Side-chain changes in a nanobody designed against a nitrite reductase subunit

The target is the small subunit of nitrite reductase (NADH) from Mycobacteriaceae.

Target sequence: MTLLNDVKTWTTACRYDFLIPNRGVGVLLPDGAQAALFRLDDGTVHAVGNIDPFSGAAVMSRGIVGDRGGRATVQSPIKKQAFALDDGTCLDDPDHSLPVYETRITPDGEVQLAS

Starting nanobody, numbered sequentially like the target: QVQLQESGGGLVQAGGSLRLSCAASGRDYVFFTMGWFRQAPGKEREFVTAIRAFPEKANYADSVKGRFTISRDNAKNTAYLQMNSLKPEDTAVYYCAGSTRTTSARGLNFDYWGQGTQVTVSS

Predicted starting complex, target first:
Amino acid sequence: MTLLNDVKTWTTACRYDFLIPNRGVGVLLPDGAQAALFRLDDGTVHAVGNIDPFSGAAVMSRGIVGDRGGRATVQSPIKKQAFALDDGTCLDDPDHSLPVYETRITPDGEVQLAS
Amino acid sequence: QVQLQESGGGLVQAGGSLRLSCAASGRDYVFFTMGWFRQAPGKEREFVTAIRAFPEKANYADSVKGRFTISRDNAKNTAYLQMNSLKPEDTAVYYCAGSTRTTSARGLNFDYWGQGTQVTVSS
């Protein structure tokens, strides 16, 4: 039996060109989790959980992208809290975080997320 | 397992040109950033150039701007380095490098390295 914990499932979200810088898209993963996928102005791609832990709503893909101390952030559209896109940490409340999903891009330009 | 393989190195007279290639194998996705570094005998490895896949954007060390051009073919998962107007100071082992990290715009954290190809520029 293959060790399932060592195997990542890659889900195709969209083409890279579909992503509008600083605007998120929601991505439904095979296990039912919802991710928020962002392309930033510098061309980088980040994926975090779509559930805002303070409201319980799946809204982080509609959040406001910003920068705090050189770290790219997304701020909940319902609440004020900002989360670092690099590690998911809430910068306003260290007891909360978003999950972070690894991303990659296929040769024909499709963005994929690992779960 | 991912492997990077350089080719195209050799001996060339000053003023001449060479084209290096770096092919990646064993992946069904692109390196977000591919680049070239070089190391002359007795010196530290130094950055030459890098190119990001999306959006495609190249950066060059000042010492090679205007003489070297990096390009890439994502379908072949290959990067190319066109080296023109070569000088004896360009003599070095040239290493291809790659990063899969889509979260880093600078591409400075290269996790994958080729074995290197010798470029020798005679005066």

Every structure and outcome described here is computed rather than measured, so all statements about binding are predictions.

The first variant carries T102S and S104G in the binder's CDR3 and scores far below the starting design. Binder Thr102 originally hydrogen-bonds to the backbone of target Val45 and to target Thr103, while resting against target Ile105. Binder Ser104 only grazes target Thr44. Serine keeps the hydroxyl of threonine but lacks its methyl group, and glycine makes a loop more flexible. Either change could explain why the variant has no reliably predicted binding position, and neither is kept.

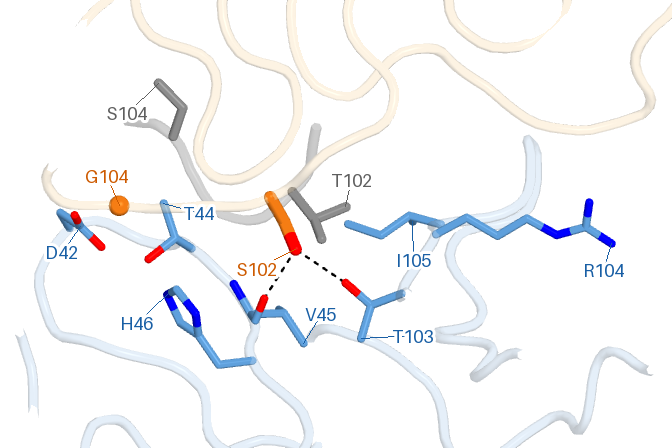
Binder mutations T102S and S104G near target Thr44, Val45, Thr103 and Ile105, with old side chains in gray, new ones in orange and target residues in blue. The close-ups each come from a single predicted structure, whose polar contacts are dashed; the text goes by what most predictions agree on, which may be fewer bonds.

Combining D28V in CDR1 with R52Y in CDR2 is predicted to be highly damaging. In the starting design, binder Asp28 forms a salt bridge with target Arg104, and binder Arg52 hydrogen-bonds to the backbone of target Asp42. Valine cannot pair with a charge, and tyrosine lacks the flexible reach of arginine. The variant cannot be placed confidently on the target, and the two effects cannot be separated.

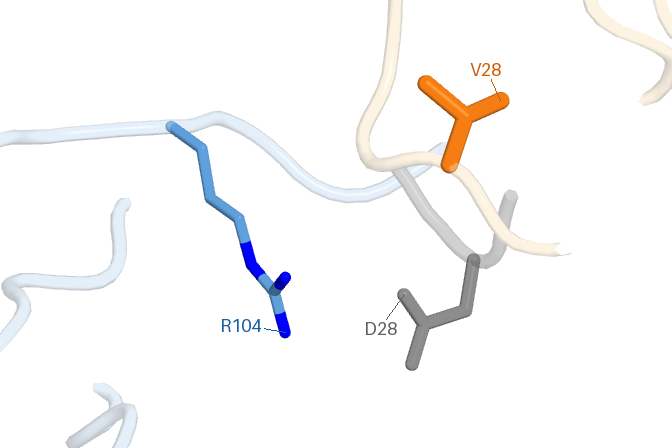
Binder mutation D28V beside target Arg104, with the variant laid onto the starting pose.

With V30A and T102S, the nanobody ranks far worse than the starting design. Binder Val30 makes a main-chain hydrogen bond with target Ile105 and lies against target Ile105 and Pro107. Since binder Thr102 also touches that isoleucine, both mutations trim carbon from around the same hydrophobic residue. Poorer packing is a plausible cause, although there is no dependable model of the new complex to confirm it.

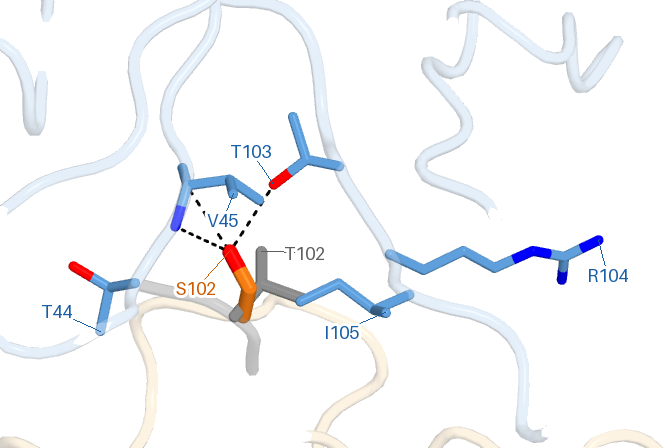
Binder mutation T102S with target Val45, Thr103 and Ile105.

The pair F32H and T100A also underperforms by a wide margin in silico. Binder Phe32 contacts target Ile105, whereas binder Thr100 hardly reaches target Thr103. Histidine is smaller and more polar than phenylalanine and may suit an isoleucine neighbour less well, but the alanine could also disturb CDR3. The placement of this variant is uncertain.

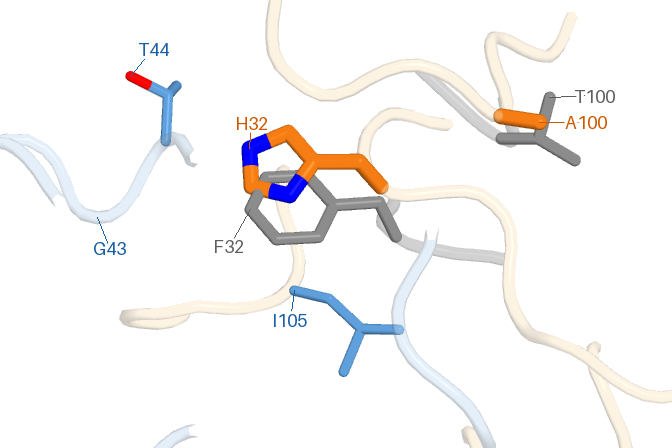
Binder mutations F32H and T100A with target Gly43, Thr44 and Ile105.

On its own, T103S is predicted to be tolerated, ranking about level with the starting design. The binder's new serine lies against target His46 just as the threonine does, which suggests that this contact has little need of the methyl group. With no clear gain, the starting nanobody remains the best design so far.

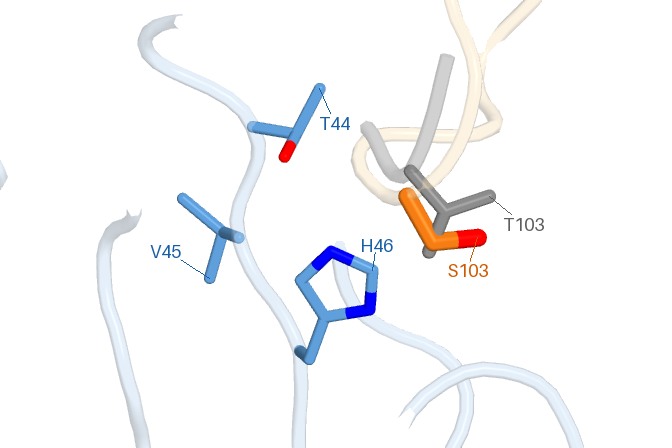
Binder mutation T103S next to target Thr44, Val45 and His46.

A variant with D28N and T100Y is expected to be a much weaker binder than the starting design. Asparagine preserves the shape of binder Asp28 but not the charge that pairs with target Arg104. Tyrosine adds a large ring where binder Thr100 only brushes the target. Lost charge and added bulk are both possible causes, and the modelled complex is too uncertain to distinguish them.

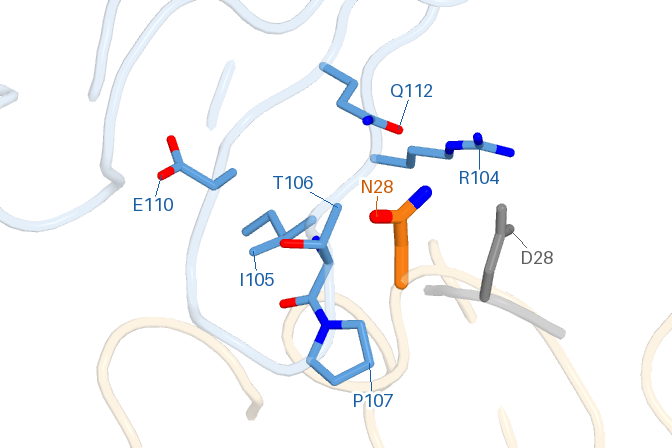
Binder mutation D28N, overlaid on the starting pose, with target Arg104, Thr106 and Pro107.

Together, T102S and T103G score far below the starting design. These adjacent binder threonines normally hold CDR3 against target Val45 and His46, and without them no convincing arrangement emerges. Glycine removes the side chain that meets the histidine and may loosen the loop. T102S has now fared badly with three different partners, which casts suspicion on it without isolating its effect.

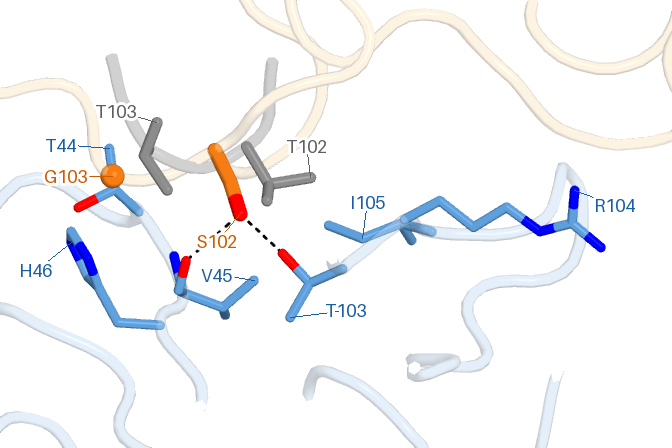
Binder mutations T102S and T103G with target Val45, His46, Thr103 and Ile105.

Introducing V30L and F54W makes the design rank worse than the start. Binder Phe54 originally sits against target Tyr16, Ile105 and Gly109, with its backbone hydrogen-bonded to that tyrosine, while binder Val30 covers target Ile105 and Pro107. Both replacements stay hydrophobic but are larger, and leucine branches farther from the backbone than valine. A mismatch of shape is possible, though the new contacts cannot be assigned reliably.

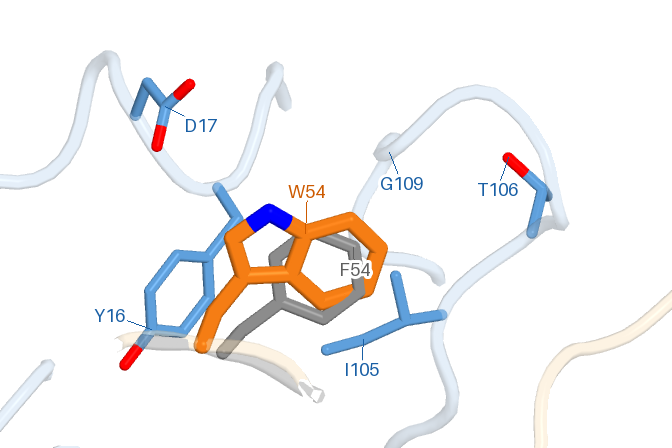
Binder mutation F54W among target Tyr16, Ile105 and Gly109.

The single mutation T102E is predicted to be severely damaging. The compact binder threonine, which combines hydrogen bonds to target Val45 and Thr103 with packing against target Ile105, gives way to a long, charged side chain, and no trustworthy binding mode remains. Here the loss belongs to position 102 alone. Taken with the serine variants, it suggests a site that suits both the small size and the branched shape of threonine.

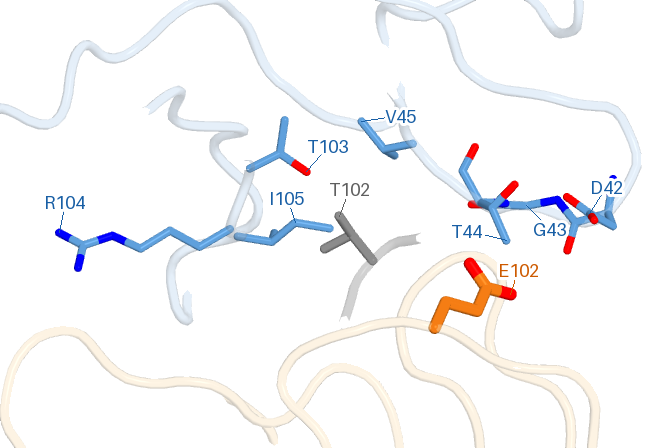
Binder mutation T102E, superimposed on the starting pose, with target Val45, Thr103 and Ile105.

The variant carrying Y29L and A105I ranks far worse than the starting design. Binder Tyr29 lies along target Arg104, and binder Ala105 rests against target Asp42. Leucine offers the arginine no aromatic face, while isoleucine brings hydrophobic bulk next to a carboxylate. Either could be unfavorable, but the prediction does not settle where this variant sits.

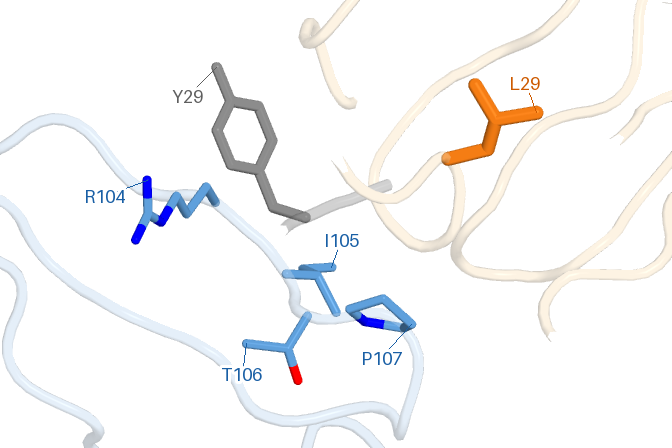
Binder mutation Y29L, laid onto the starting pose, with target Arg104 through Pro107.

Pairing D28H with F54L gives a design that greatly underperforms the start in silico. Histidine removes the binder's negative charge opposite target Arg104, and leucine replaces the ring that contacts target Tyr16, Ile105 and Gly109. With no well-defined complex to inspect, the share of each mutation is unknown.

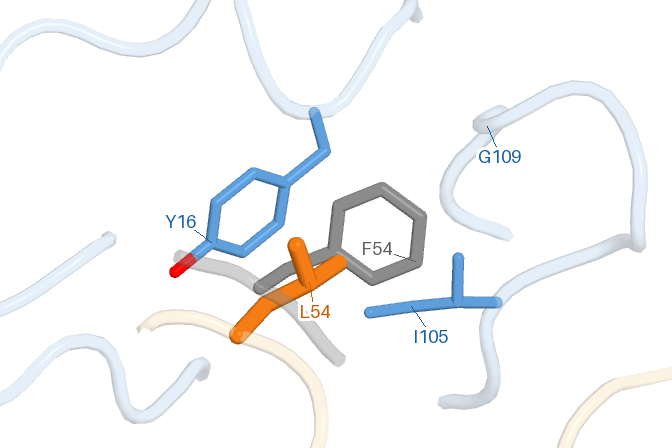
Binder mutation F54L with target Tyr16, Ile105 and Gly109.

The aromatic exchanges Y29F and F54Y score far below the starting design, which is still the best design so far. One removes a hydroxyl from the binder ring beside target Arg104, and the other adds one to the ring beside target Tyr16 and Ile105. Burying a hydroxyl without a partner can be costly, but the variant's position is unresolved, and the known contacts do not establish why such small changes matter so much.

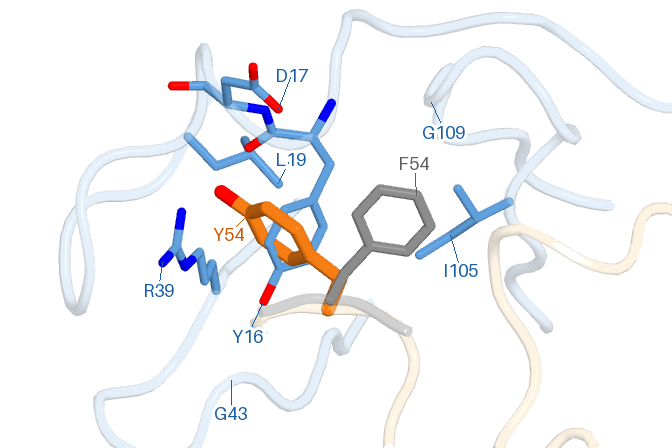
Binder mutation F54Y, overlaid on the starting pose, near target Tyr16, Leu19, Ile105 and Gly109.

L108R, in CDR3, is predicted to be advantageous and is carried forward as the best design so far. Neither leucine nor arginine at this binder position makes a persistent contact with the target, so the contacts do not explain the gain. Elsewhere, the salt bridge between binder Asp28 and target Arg104 disappears. It therefore seems dispensable in this design, a reason for caution in blaming its loss for the earlier results at position 28.

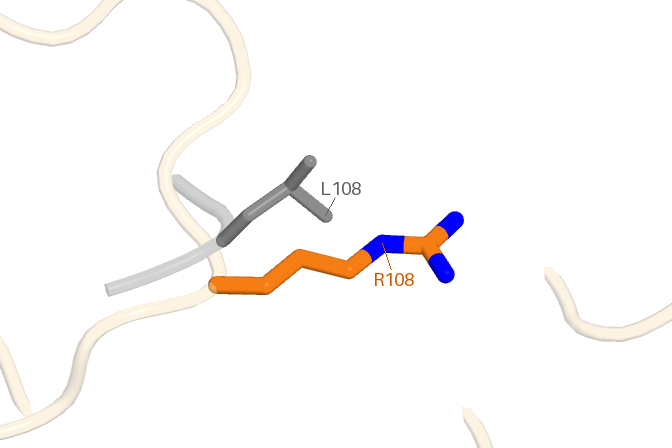
Binder mutation L108R, with no target residue close enough to be drawn.

Adding V30I and P55V to the L108R design yields a variant that ranks better, and both mutations are kept. Binder Ile30 retains the main-chain hydrogen bond to target Ile105 and the packing against target Ile105 and Pro107. Unlike the alanine and leucine tried earlier, it branches at the beta carbon as valine does, which may suit this backbone pairing. Binder Pro55 by now only skims target Tyr16 and Gly43, and valine touches target Asp42 and Gly43 just as lightly. Binder Phe32 gains contact with target Thr44, while binder Phe54 loses its backbone hydrogen bond to target Tyr16. Neither mutation can be credited alone.

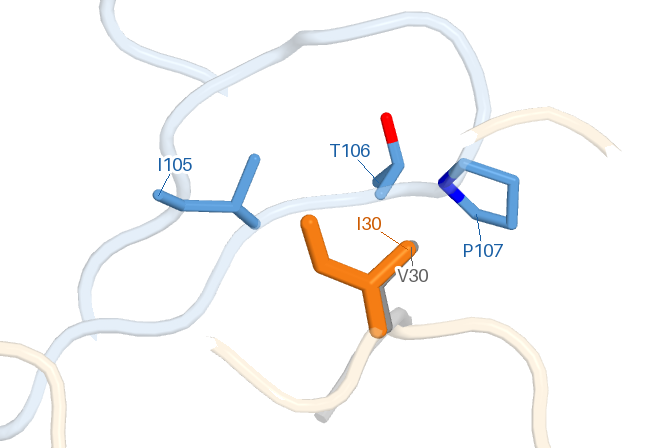
Binder mutation V30I against target Ile105, Thr106 and Pro107.

With F32N, the nanobody is expected to be a much weaker binder than the best design so far. The ring of binder Phe32 spans target Thr44 and Ile105, and a short, polar asparagine probably cannot cover the same surface. No credible docking arrangement is found. Because this mutation comes alone, it points directly to the importance of position 32, in keeping with the earlier variant containing histidine there.

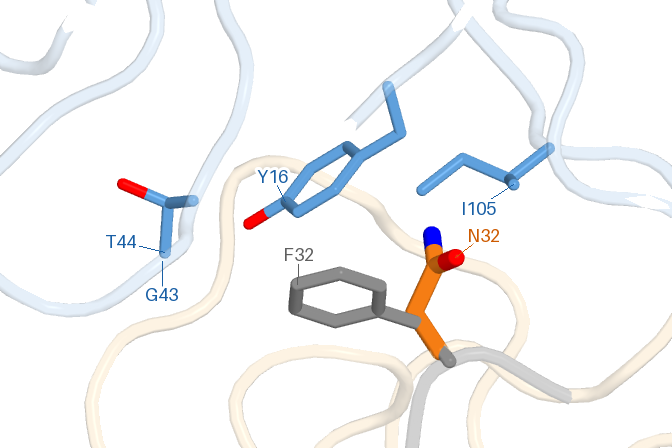
Binder mutation F32N with target Tyr16, Gly43, Thr44 and Ile105.

The combination of Y29D and F54L scores below the best design so far and is set aside. Binder Asp29 still lies against target Arg104, but forms no salt bridge despite its complementary charge. Binder Leu54 keeps the contacts with target Tyr16 and Ile105, while binder Phe32 loses its contact with target Thr44. The smaller side chains may reach the same partners while covering them less fully than the aromatic rings.

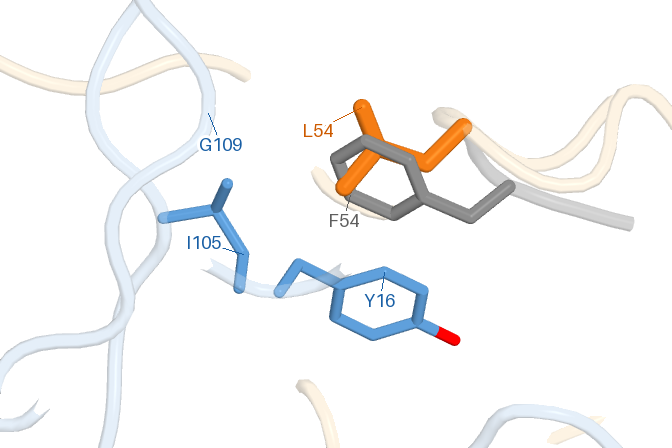
Binder mutation F54L beside target Tyr16, Ile105 and Gly109.

A variant with S104R and A105T outperforms the best design so far in silico and replaces it. Where binder Ser104 scarcely meets target Thr44, the new arginine lies against that residue, forms salt bridges with target Asp42 and Asp67, and makes a backbone hydrogen bond to target His46. Binder Thr105 gives up the contact that alanine makes with target Asp42. Elsewhere, binder Arg52 gains a salt bridge to that aspartate and contact with target Thr44, and binder Phe32 extends to target Gly43. Matching the acidic patch with positive charge is the likeliest explanation, although the two mutations are not tested separately.

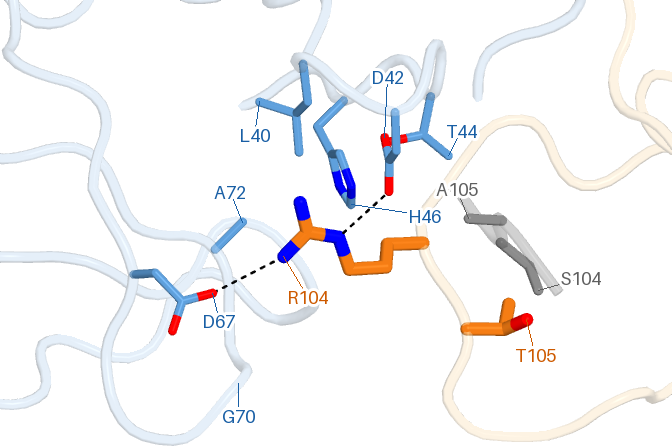
Binder mutations S104R and A105T with target Asp42, Thr44, His46 and Asp67.

The best design overall thus carries V30I, P55V, S104R, A105T and L108R. It ranks far better than the starting nanobody, and its interface is predicted with moderate confidence.

Final sequence: QVQLQESGGGLVQAGGSLRLSCAASGRDYIFFTMGWFRQAPGKEREFVTAIRAFVEKANYADSVKGRFTISRDNAKNTAYLQMNSLKPEDTAVYYCAGSTRTTRTRGRNFDYWGQGTQVTVSS

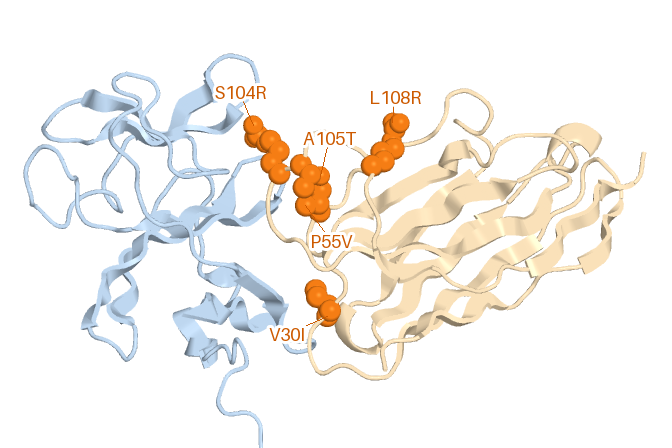
The whole final complex, with the target in pale blue, the binder in pale orange and side chains that differ from the start as orange spheres.

The predictions favor a binder that surrounds target Ile105 with well-fitted side chains and pairs with the backbone of the target's strands. On the binder, this means a beta-branched hydrophobic residue at position 30, hydrogen-bonded through its main chain to target Ile105, and threonine at 102, similarly paired with target Val45. Phenylalanines at binder positions 32 and 54 complete the hydrophobic cluster, and binder Tyr29 covers target Arg104. Beside this cluster, the predictions favor arginines at binder positions 52 and 104, facing the acidic patch of target Asp42 and Asp67. Binder position 103 accepts threonine or serine against target His46, and arginine at binder position 108 is favored for reasons the contacts do not reveal.

The clearest changes to avoid in the binder are glutamate at 102 and asparagine at 32, each predicted to be highly damaging alone. Paired mutations argue, less directly, against trimming Thr102 to serine, placing alanine or leucine at 30, introducing glycine at 103 or 104, or replacing Asp28, Tyr29 or Phe54, even with chemically similar residues.